Mutational analysis of a helical minibinder against a bacterial Aha1-like domain

The chemical problem at this site was to cover a surface on which greasy and charged groups lie side by side. The target, a bacterial Activator of Hsp90 ATPase homologue 1/2-like C-terminal domain-containing protein, presents methionine and aromatic side chains among acidic residues, spread over helix, strands and loops. A binder has to bury the nonpolar patches without leaving the neighbouring charges short of partners.

Target sequence: MYSTQVSRHVNAPRPAVYRALVDGDAIARWRVPEGMSSHVHEFDAREGGRFRVSLTYEAPGGGGTGKSAAHTDTYHGHFAKLVPNEQVVEVLEFESEDAALRGTMTMTTTLTDADGGTDVLVVHEGIPDAVPAADNETGTRMALENLARLVESESESGSGSGSGSGDGSGDGS

Starting binder, 65 residues: GLERLLERLRSGAIRSEEEAIAERRAVLSASDDPVRDLRAVMRAVRETGSPTLEEAMEAYVRLLI

Folding the sequences together gives this model.
Amino acid sequence: MYSTQVSRHVNAPRPAVYRALVDGDAIARWRVPEGMSSHVHEFDAREGGRFRVSLTYEAPGGGGTGKSAAHTDTYHGHFAKLVPNEQVVEVLEFESEDAALRGTMTMTTTLTDADGGTDVLVVHEGIPDAVPAADNETGTRMALENLARLVESESESGSGSGSGSGDGSGDGS
Amino acid sequence: GLERLLERLRSGAIRSEEEAIAERRAVLSASDDPVRDLRAVMRAVRETGSPTLEEAMEAYVRLLI
Repeated sequence: MYSTQVSRHVNAPRPAVYRALVDGDAIARWRVPEGMSSHVHEFDAREGGRFRVSLTYEAPGGGGTGKSAAHTDTYHGHFAKLVPNEQVVEVLEFESEDAALRGTMTMTTTLTDADGGTDVLVVHEGIPDAVPAADNETGTRMALENLARLVESESESGSGSGSGSGDGSGDGS
Repeated sequence: GLERLLERLRSGAIRSEEEAIAERRAVLSASDDPVRDLRAVMRAVRETGSPTLEEAMEAYVRLLI
């Protein structure tokens, strides 16, 4: 088992970044590799609250593996620690038949004020040796790029200053 | 780097999953935009239609959380 550490600056205040870490709809938008879809089965964002998420990749050649959910990976876990606007600690594992990929991982996301925005630091511990470190780091970097785009886009493109984010989704069309 | 790996994937010069994984790892480690380069590599893998490379891609996706 090994650990990785990836950081990224996000041009948004800590409360906006923190909201995206603890909102299941946001998780489905940013914490998903390109070419996959995310389905959030459970996401109870409080200490001891549980989560379960499936990521599905459509294989080339049409229809995947036919009668089963082809290329779906599911993970589950719980929130071990939630410090508003500062830190999220998740304990999670893959639901895998491959013993080399089984085991509990801990993911610690820490938010720090930096230069008018937020520095996001992700420490991922307990990663199975079967996972190449460069792949895990690149995947975390990809997720943090998506997080930055989601949160920065909400602050710049449509909301503006003083526009509440609470019920802006009502229009639909 | 990336261009050489893409050419080898497209021409079928990659001889094993282990070789493909090692070359992808080297490309990503040297890249100034590893997410973009990963996308290019995965697209080339899908274009090969190779069952063994597709299986490697599936295992790779499991590792990106």

All structures and effects on binding described here were computed, with a structure prediction model judging each interface, and none was measured.

In the starting model, binder V35 and L38 in helix 3 rested against the target helix bearing T138 and M142. Binder M57 and V61 in helix 4 met target Y57, and the terminal I65 reached target L55, Y75 and F94. Salt bridges joined binder R24, R39 and R62 to target D135, E34 and D73, respectively. Each new design was made from the best design so far and compared with it.

1. The first design combined R39K and R46E, and it ranked lower than the start. In binder helix 3, R39 had paired with target E34, while R46 had lain against target Y57 and P60. The mutant could not be placed with confidence. Lysine keeps the charge but lacks arginine's broad hydrogen-bonding head, and glutamate brings a negative charge to an acidic surface, so either mutation could have been responsible.

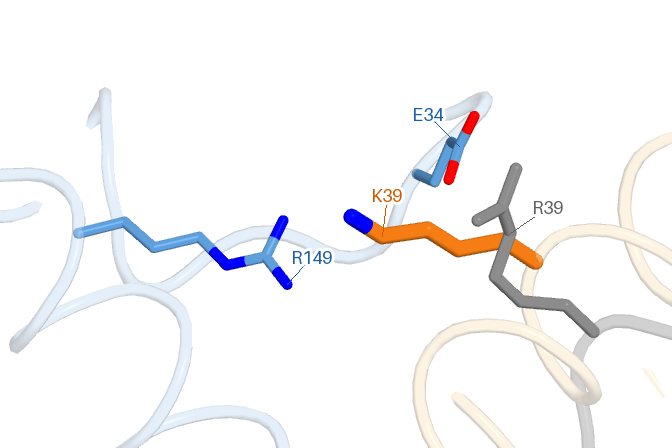
R39K near target E34 and R149, with the old side chain in gray, the new one in orange and target residues in blue. Throughout, dashed lines are the polar contacts of just the one model drawn; the description keeps to bonds found in a majority of the models.

2. With V35I and R62H, computed binding went down. Binder V35 had nestled among target R141, M142 and E145, and R62 in helix 4 had touched target L101 and formed a salt bridge with target D73. No reliable pose emerged. Histidine is shorter than arginine and mostly neutral, which probably cost the ion pair, although the bulkier isoleucine may also have mattered.

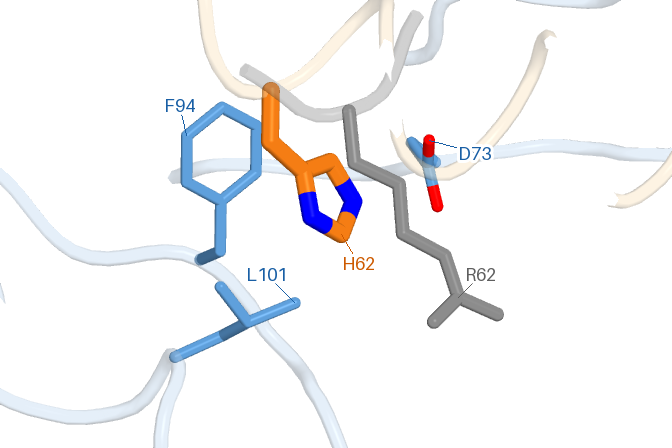
R62H with target D73, F94 and L101.

3. P34W together with R39H underperformed in silico. Binder P34, early in helix 3, had only grazed target T138, and R39 had supplied the charge opposite target E34. The new binding mode was uncertain. Histidine would be a weak partner for the acid, and tryptophan demands far more room than proline, but the two effects were not separated.

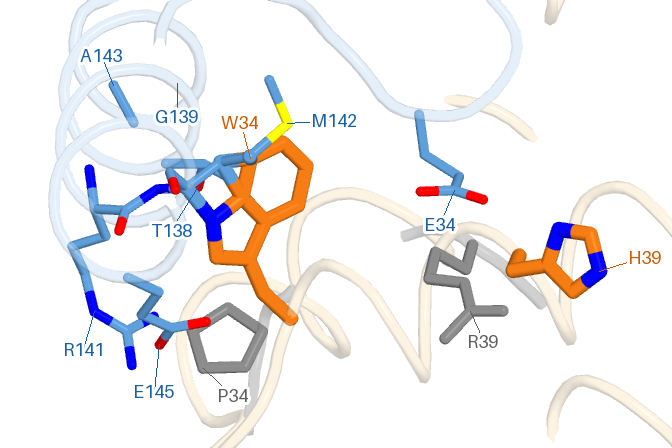
R39H and P34W with target E34, T138, R141, M142 and E145.

4. L38A and E58L left the ranking about where it was. Binder L38 had packed against target T138 and M142, which alanine scarcely reached. In helix 4, E58 had only brushed target H71 and D73, whereas leucine settled on target Y57. The binder shifted, gaining contacts with target T138, L101 and N136 and giving up others with target M36, P33 and F94. Gains and losses may have cancelled, and the starting binder was retained.

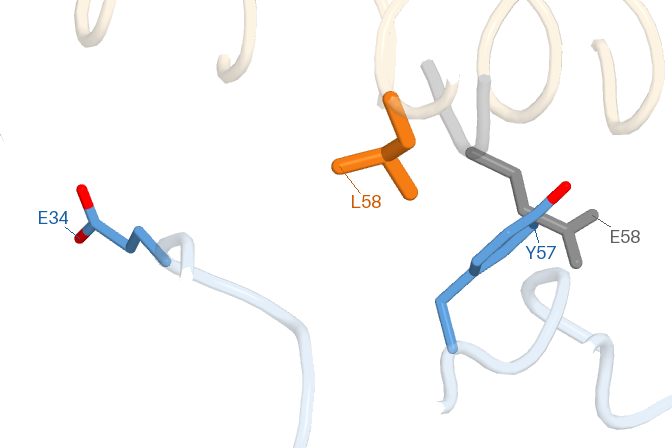
E58L with target E34 and Y57, the old binder laid onto the new pose.

5. The design carrying D33P and V35I was a poorer predicted binder. Binder D33, in the loop before helix 3, had sat close to the like charge of target E145, and V35 had packed on the same target helix. Although proline removed that charge, the model found no convincing complex. Proline may have constrained the loop, or isoleucine, also present in design 2, may have crowded the contact.

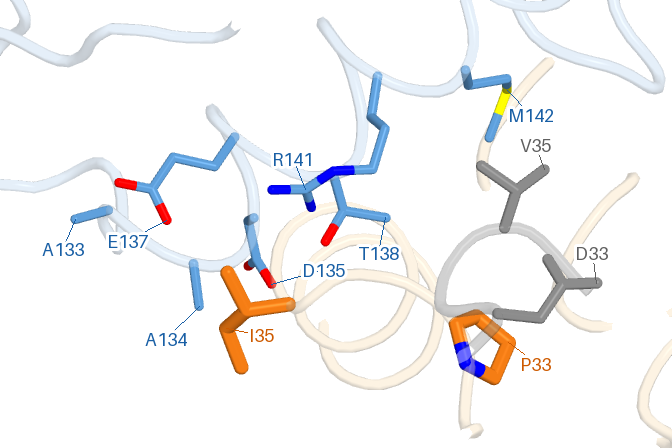
V35I and D33P near target D135, T138, R141 and M142, the variant laid onto the earlier design's pose.

6. V35T alone made no appreciable difference to computed binding. Threonine, shaped much like valine, kept the contacts with target M142 and E145 but lost that with target R141. In the shifted pose, binder L28, P34 and Y60 gained packing on target A134, T138 and V131, while V61 and L64 left target M36 and P33. This partly polar spot apparently tolerated a hydroxyl group, but the mutation was not kept.

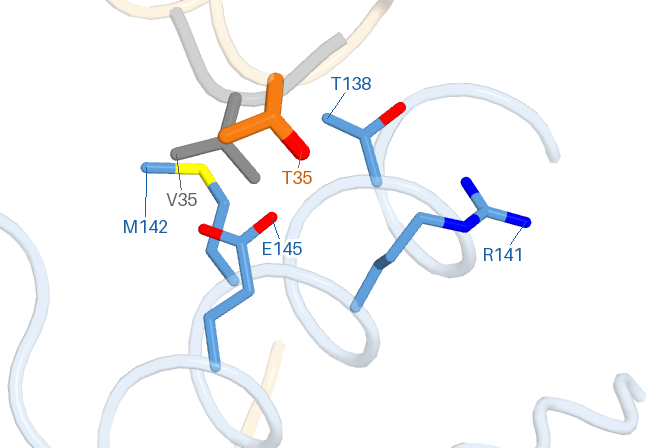
V35T with target T138, R141, M142 and E145.

7. L28R paired with D33N ranked below the start. Binder L28 in helix 2 had made glancing contact with target D135 and T138, and D33 had been near target E145. The mutant's placement was too uncertain to interpret. Neutralising position 33 was evidently not sufficient in this combination, perhaps because the arginine brought a positive charge close to target R141.

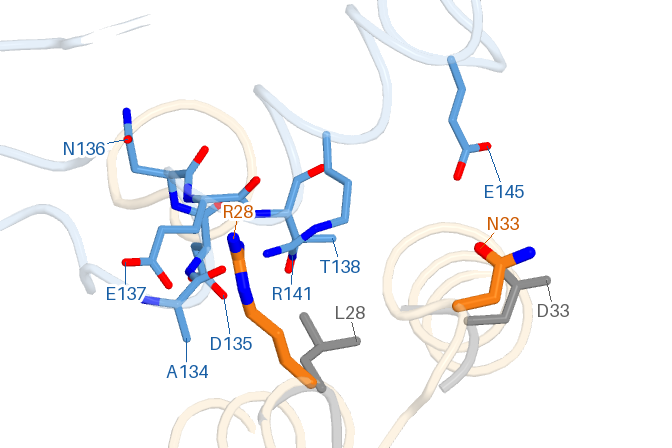
L28R and D33N near target D135, T138, R141 and E145, the variant laid onto the earlier design's pose.

8. The single mutation L38M outperformed the start in silico by a wide margin. Methionine packed on target T138 and M142, just as leucine had, but the binder moved. Binder P51 now met target A59, and Y60 met target V131 and P132, while V61, L64 and I65 lost contact with target M36, P33 and Y75, respectively. The flexible, unbranched side chain may have allowed a better overall seating. Size alone seemed an unlikely explanation, since alanine had been tolerated in design 4. This became the best design so far.

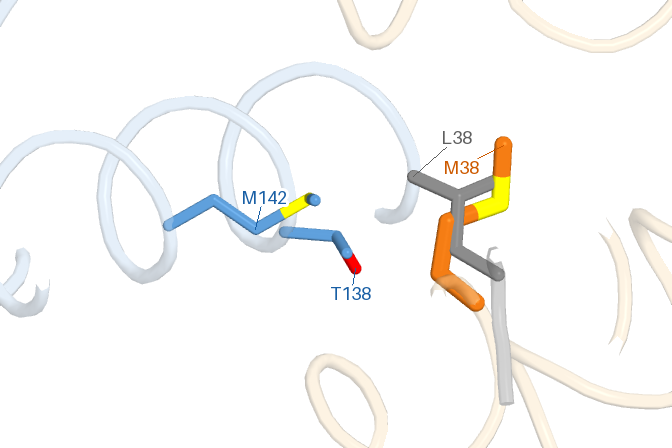
L38M with target T138 and M142.

9. When L63S was added to the L38M binder, computed binding fell sharply. In that parent, binder L63 near the end of helix 4 had packed against target D73 and F94. With serine, no dependable pose was found. A small polar side chain cannot cover an aromatic ring as leucine does, so lost hydrophobic packing was the likely cause.

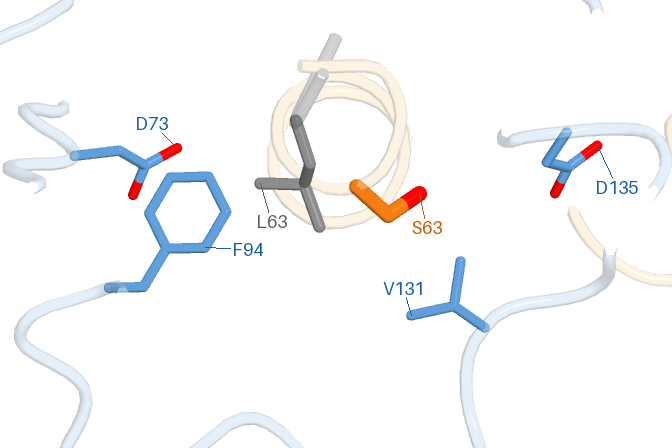
L63S with target D73, F94, V131 and D135.

10. V35A and M38L gave a much poorer predicted binder. Binder V35 had contacted target R141 and M142, and M38 had contacted target T138 and M142. The double mutant had no well-defined position on the target. Restoring leucine undid the mutation of design 8 and could account for the decline, so any additional cost of shrinking V35 remained unknown.

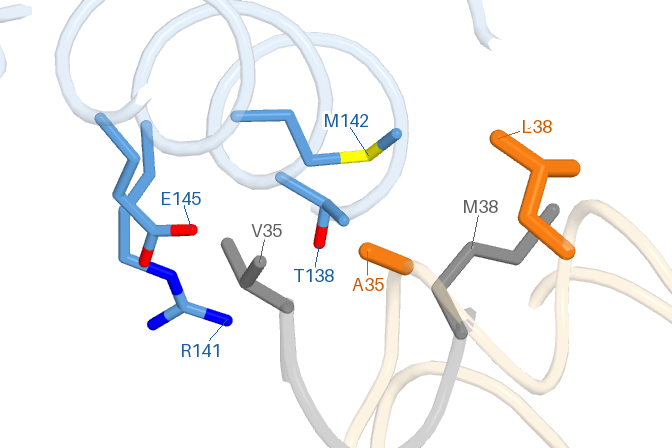
V35A and M38L with target T138, R141, M142 and E145.

11. L28A with E55A ranked far below the best design so far. Binder L28 had packed on target T138, while E55 in helix 4 had lain against target Y57 and hydrogen-bonded to target H71. The model could not dock the mutant confidently. Alanine offers little reach and no side-chain hydrogen bond, so both parts of the interface may have been weakened.

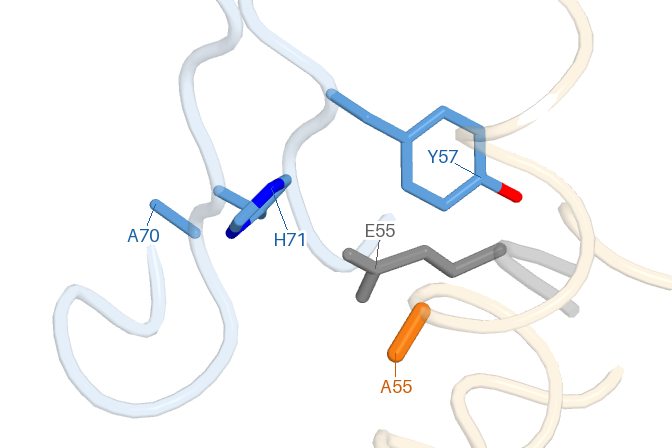
E55A with target Y57, A70 and H71.

12. M57A, made on its own, underperformed markedly in silico. Binder M57 in helix 4 had no consistent target contact in the L38M parent, yet its replacement left the complex unresolved. The contacts did not explain this result, although an effect on the binder's own packing was possible. The L38M binder remained the reference.

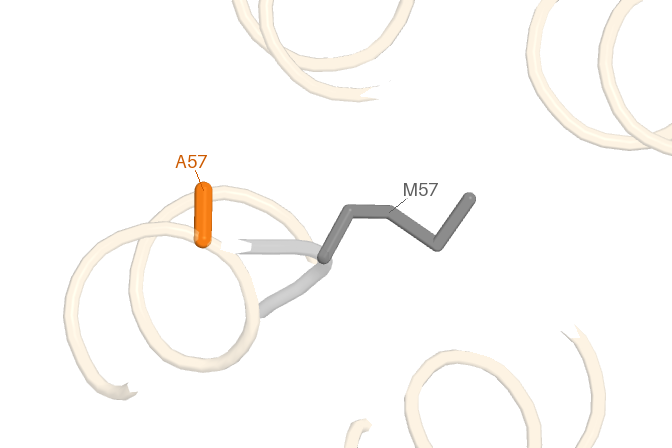
M57A, with no target residue close enough to be drawn.

13. With L28M and D33S, computed binding rose substantially. Binder M28 kept leucine's packing on target T138 and added a backbone hydrogen bond to target R141. D33 had lacked a stable contact in the parent, but serine hydrogen-bonded to target E145, a role that suits a small, neutral donor. As the pose shifted, binder S31 and P34 engaged target R141, and R25 reached target A134. In exchange, binder V35 and M38 left target R141 and T138, and R39 lost a salt bridge to target E145. The added polar contacts plausibly helped, but neither mutation could be credited alone. Both were carried forward with L38M.

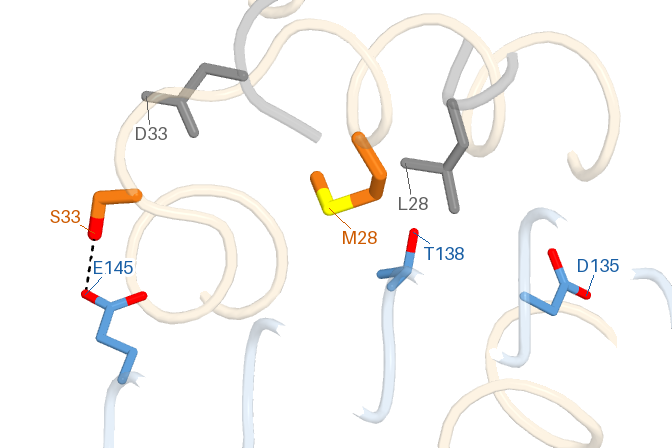
L28M and D33S with target D135, T138 and E145.

14. M42R combined with M57A ranked higher than design 13. Neither binder methionine had held a persistent target contact. From helix 3, R42 now packed along target E34, G35 and P60 and hydrogen-bonded to the backbone of target E58, while A57 only skimmed target Y57. A long, positive side chain suits these acidic loops and was the likelier source of the gain, given the result for M57A in design 12. The parent differed, however, and M42R was never tested alone. Both mutations were kept.

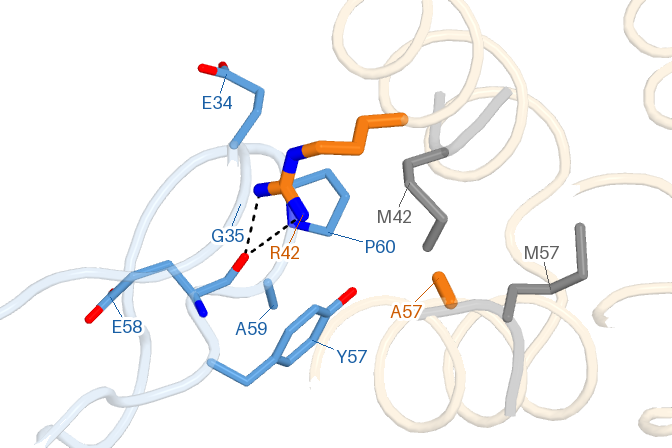
M42R and M57A with target E34, G35, Y57, E58 and P60.

15. A57V made design 14 a far poorer predicted binder. Alanine had lightly touched target Y57, and valine made no lasting contact. Binder R42 lost target P60, E54 lost its packing on target Y57, and E58 switched its hydrogen bond from target H71 to target Y57. New contacts from binder R24 to target D135 and from M28 to target T138 did not compensate. Valine is less favourable in a helix than alanine or methionine and may have disturbed helix 4. Alanine was retained.

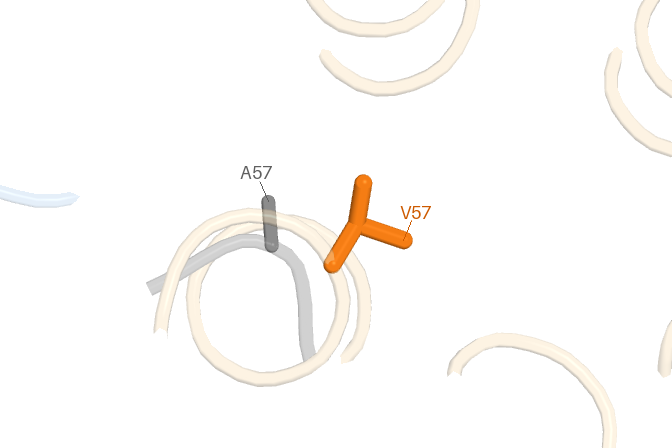
A57V, the old binder laid onto the new pose, with no target residue close enough to be drawn.

16. R42M and L64F together sent computed binding steeply down. Binder R42 had spanned the target loops around E34 and P60, and L64 in helix 4 had fitted among target P33, D135, T138 and M142. No trustworthy pose remained. Methionine could not reproduce arginine's hydrogen bond, and a rigid phenyl ring may have fitted the leucine's pocket badly, but their contributions could not be distinguished.

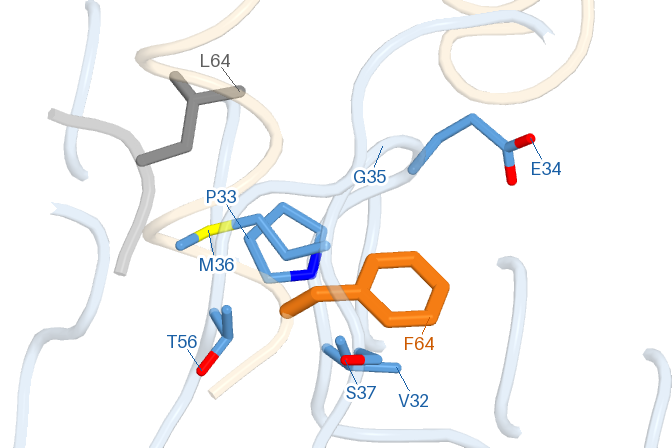
L64F near target P33, E34, G35 and M36, the variant laid onto the earlier design's pose.

Design 14 was the best overall. It carried L28M, D33S, L38M, M42R and M57A, ranked far above the start and had a confidently predicted interface.

Final binder: GLERLLERLRSGAIRSEEEAIAERRAVMSASDSPVRDMRAVRRAVRETGSPTLEEAAEAYVRLLI

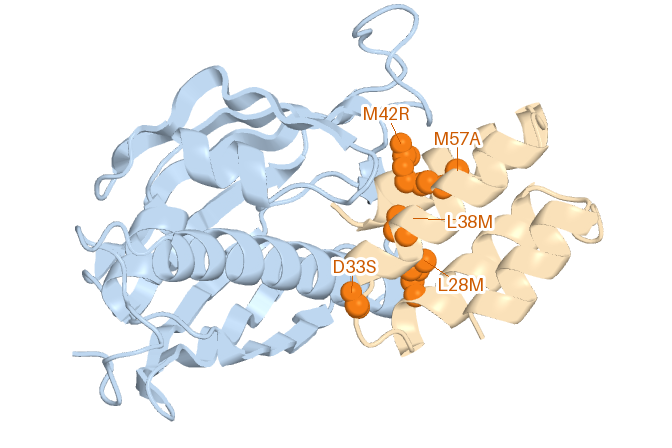
The final complex, with the target in pale blue, the binder in pale orange and side chains that differ from the start as orange spheres.

The predictions favored a hydrophobic centre with well-matched polar groups around it. Binder P34, V35, M38 and L64 covered target M142, with methionine clearly preferred to leucine at 38 and threonine tolerated at 35 in the starting binder. Binder V61 and I65 supplied aliphatic packing on target M36, Y57, L55 and F94. Leucine was preferred to serine at 63, although its target partner changed with the pose.

Around this centre, the favored design set binder R25, R39 and R62 against target D135, E34 and D73, with R42 and R46 along the loop bearing target P60. Binder S33 and the backbone of S31 hydrogen-bonded to target E145 and R141, while binder E54 and E58 did so to target Y57 and H71. Methionine at 28 was favored only in combination with S33, and alanine at 57 only alongside R42 in that later binder.

The clearest things to avoid, according to the predictions, were serine at binder position 63, valine at 57, and alanine at 57 without the accompanying mutations. Replacing the interface arginines, enlarging P34, V35 or L64, or trimming L28 and E55 also fared badly, but those mutations were only tested in pairs and carry less individual weight.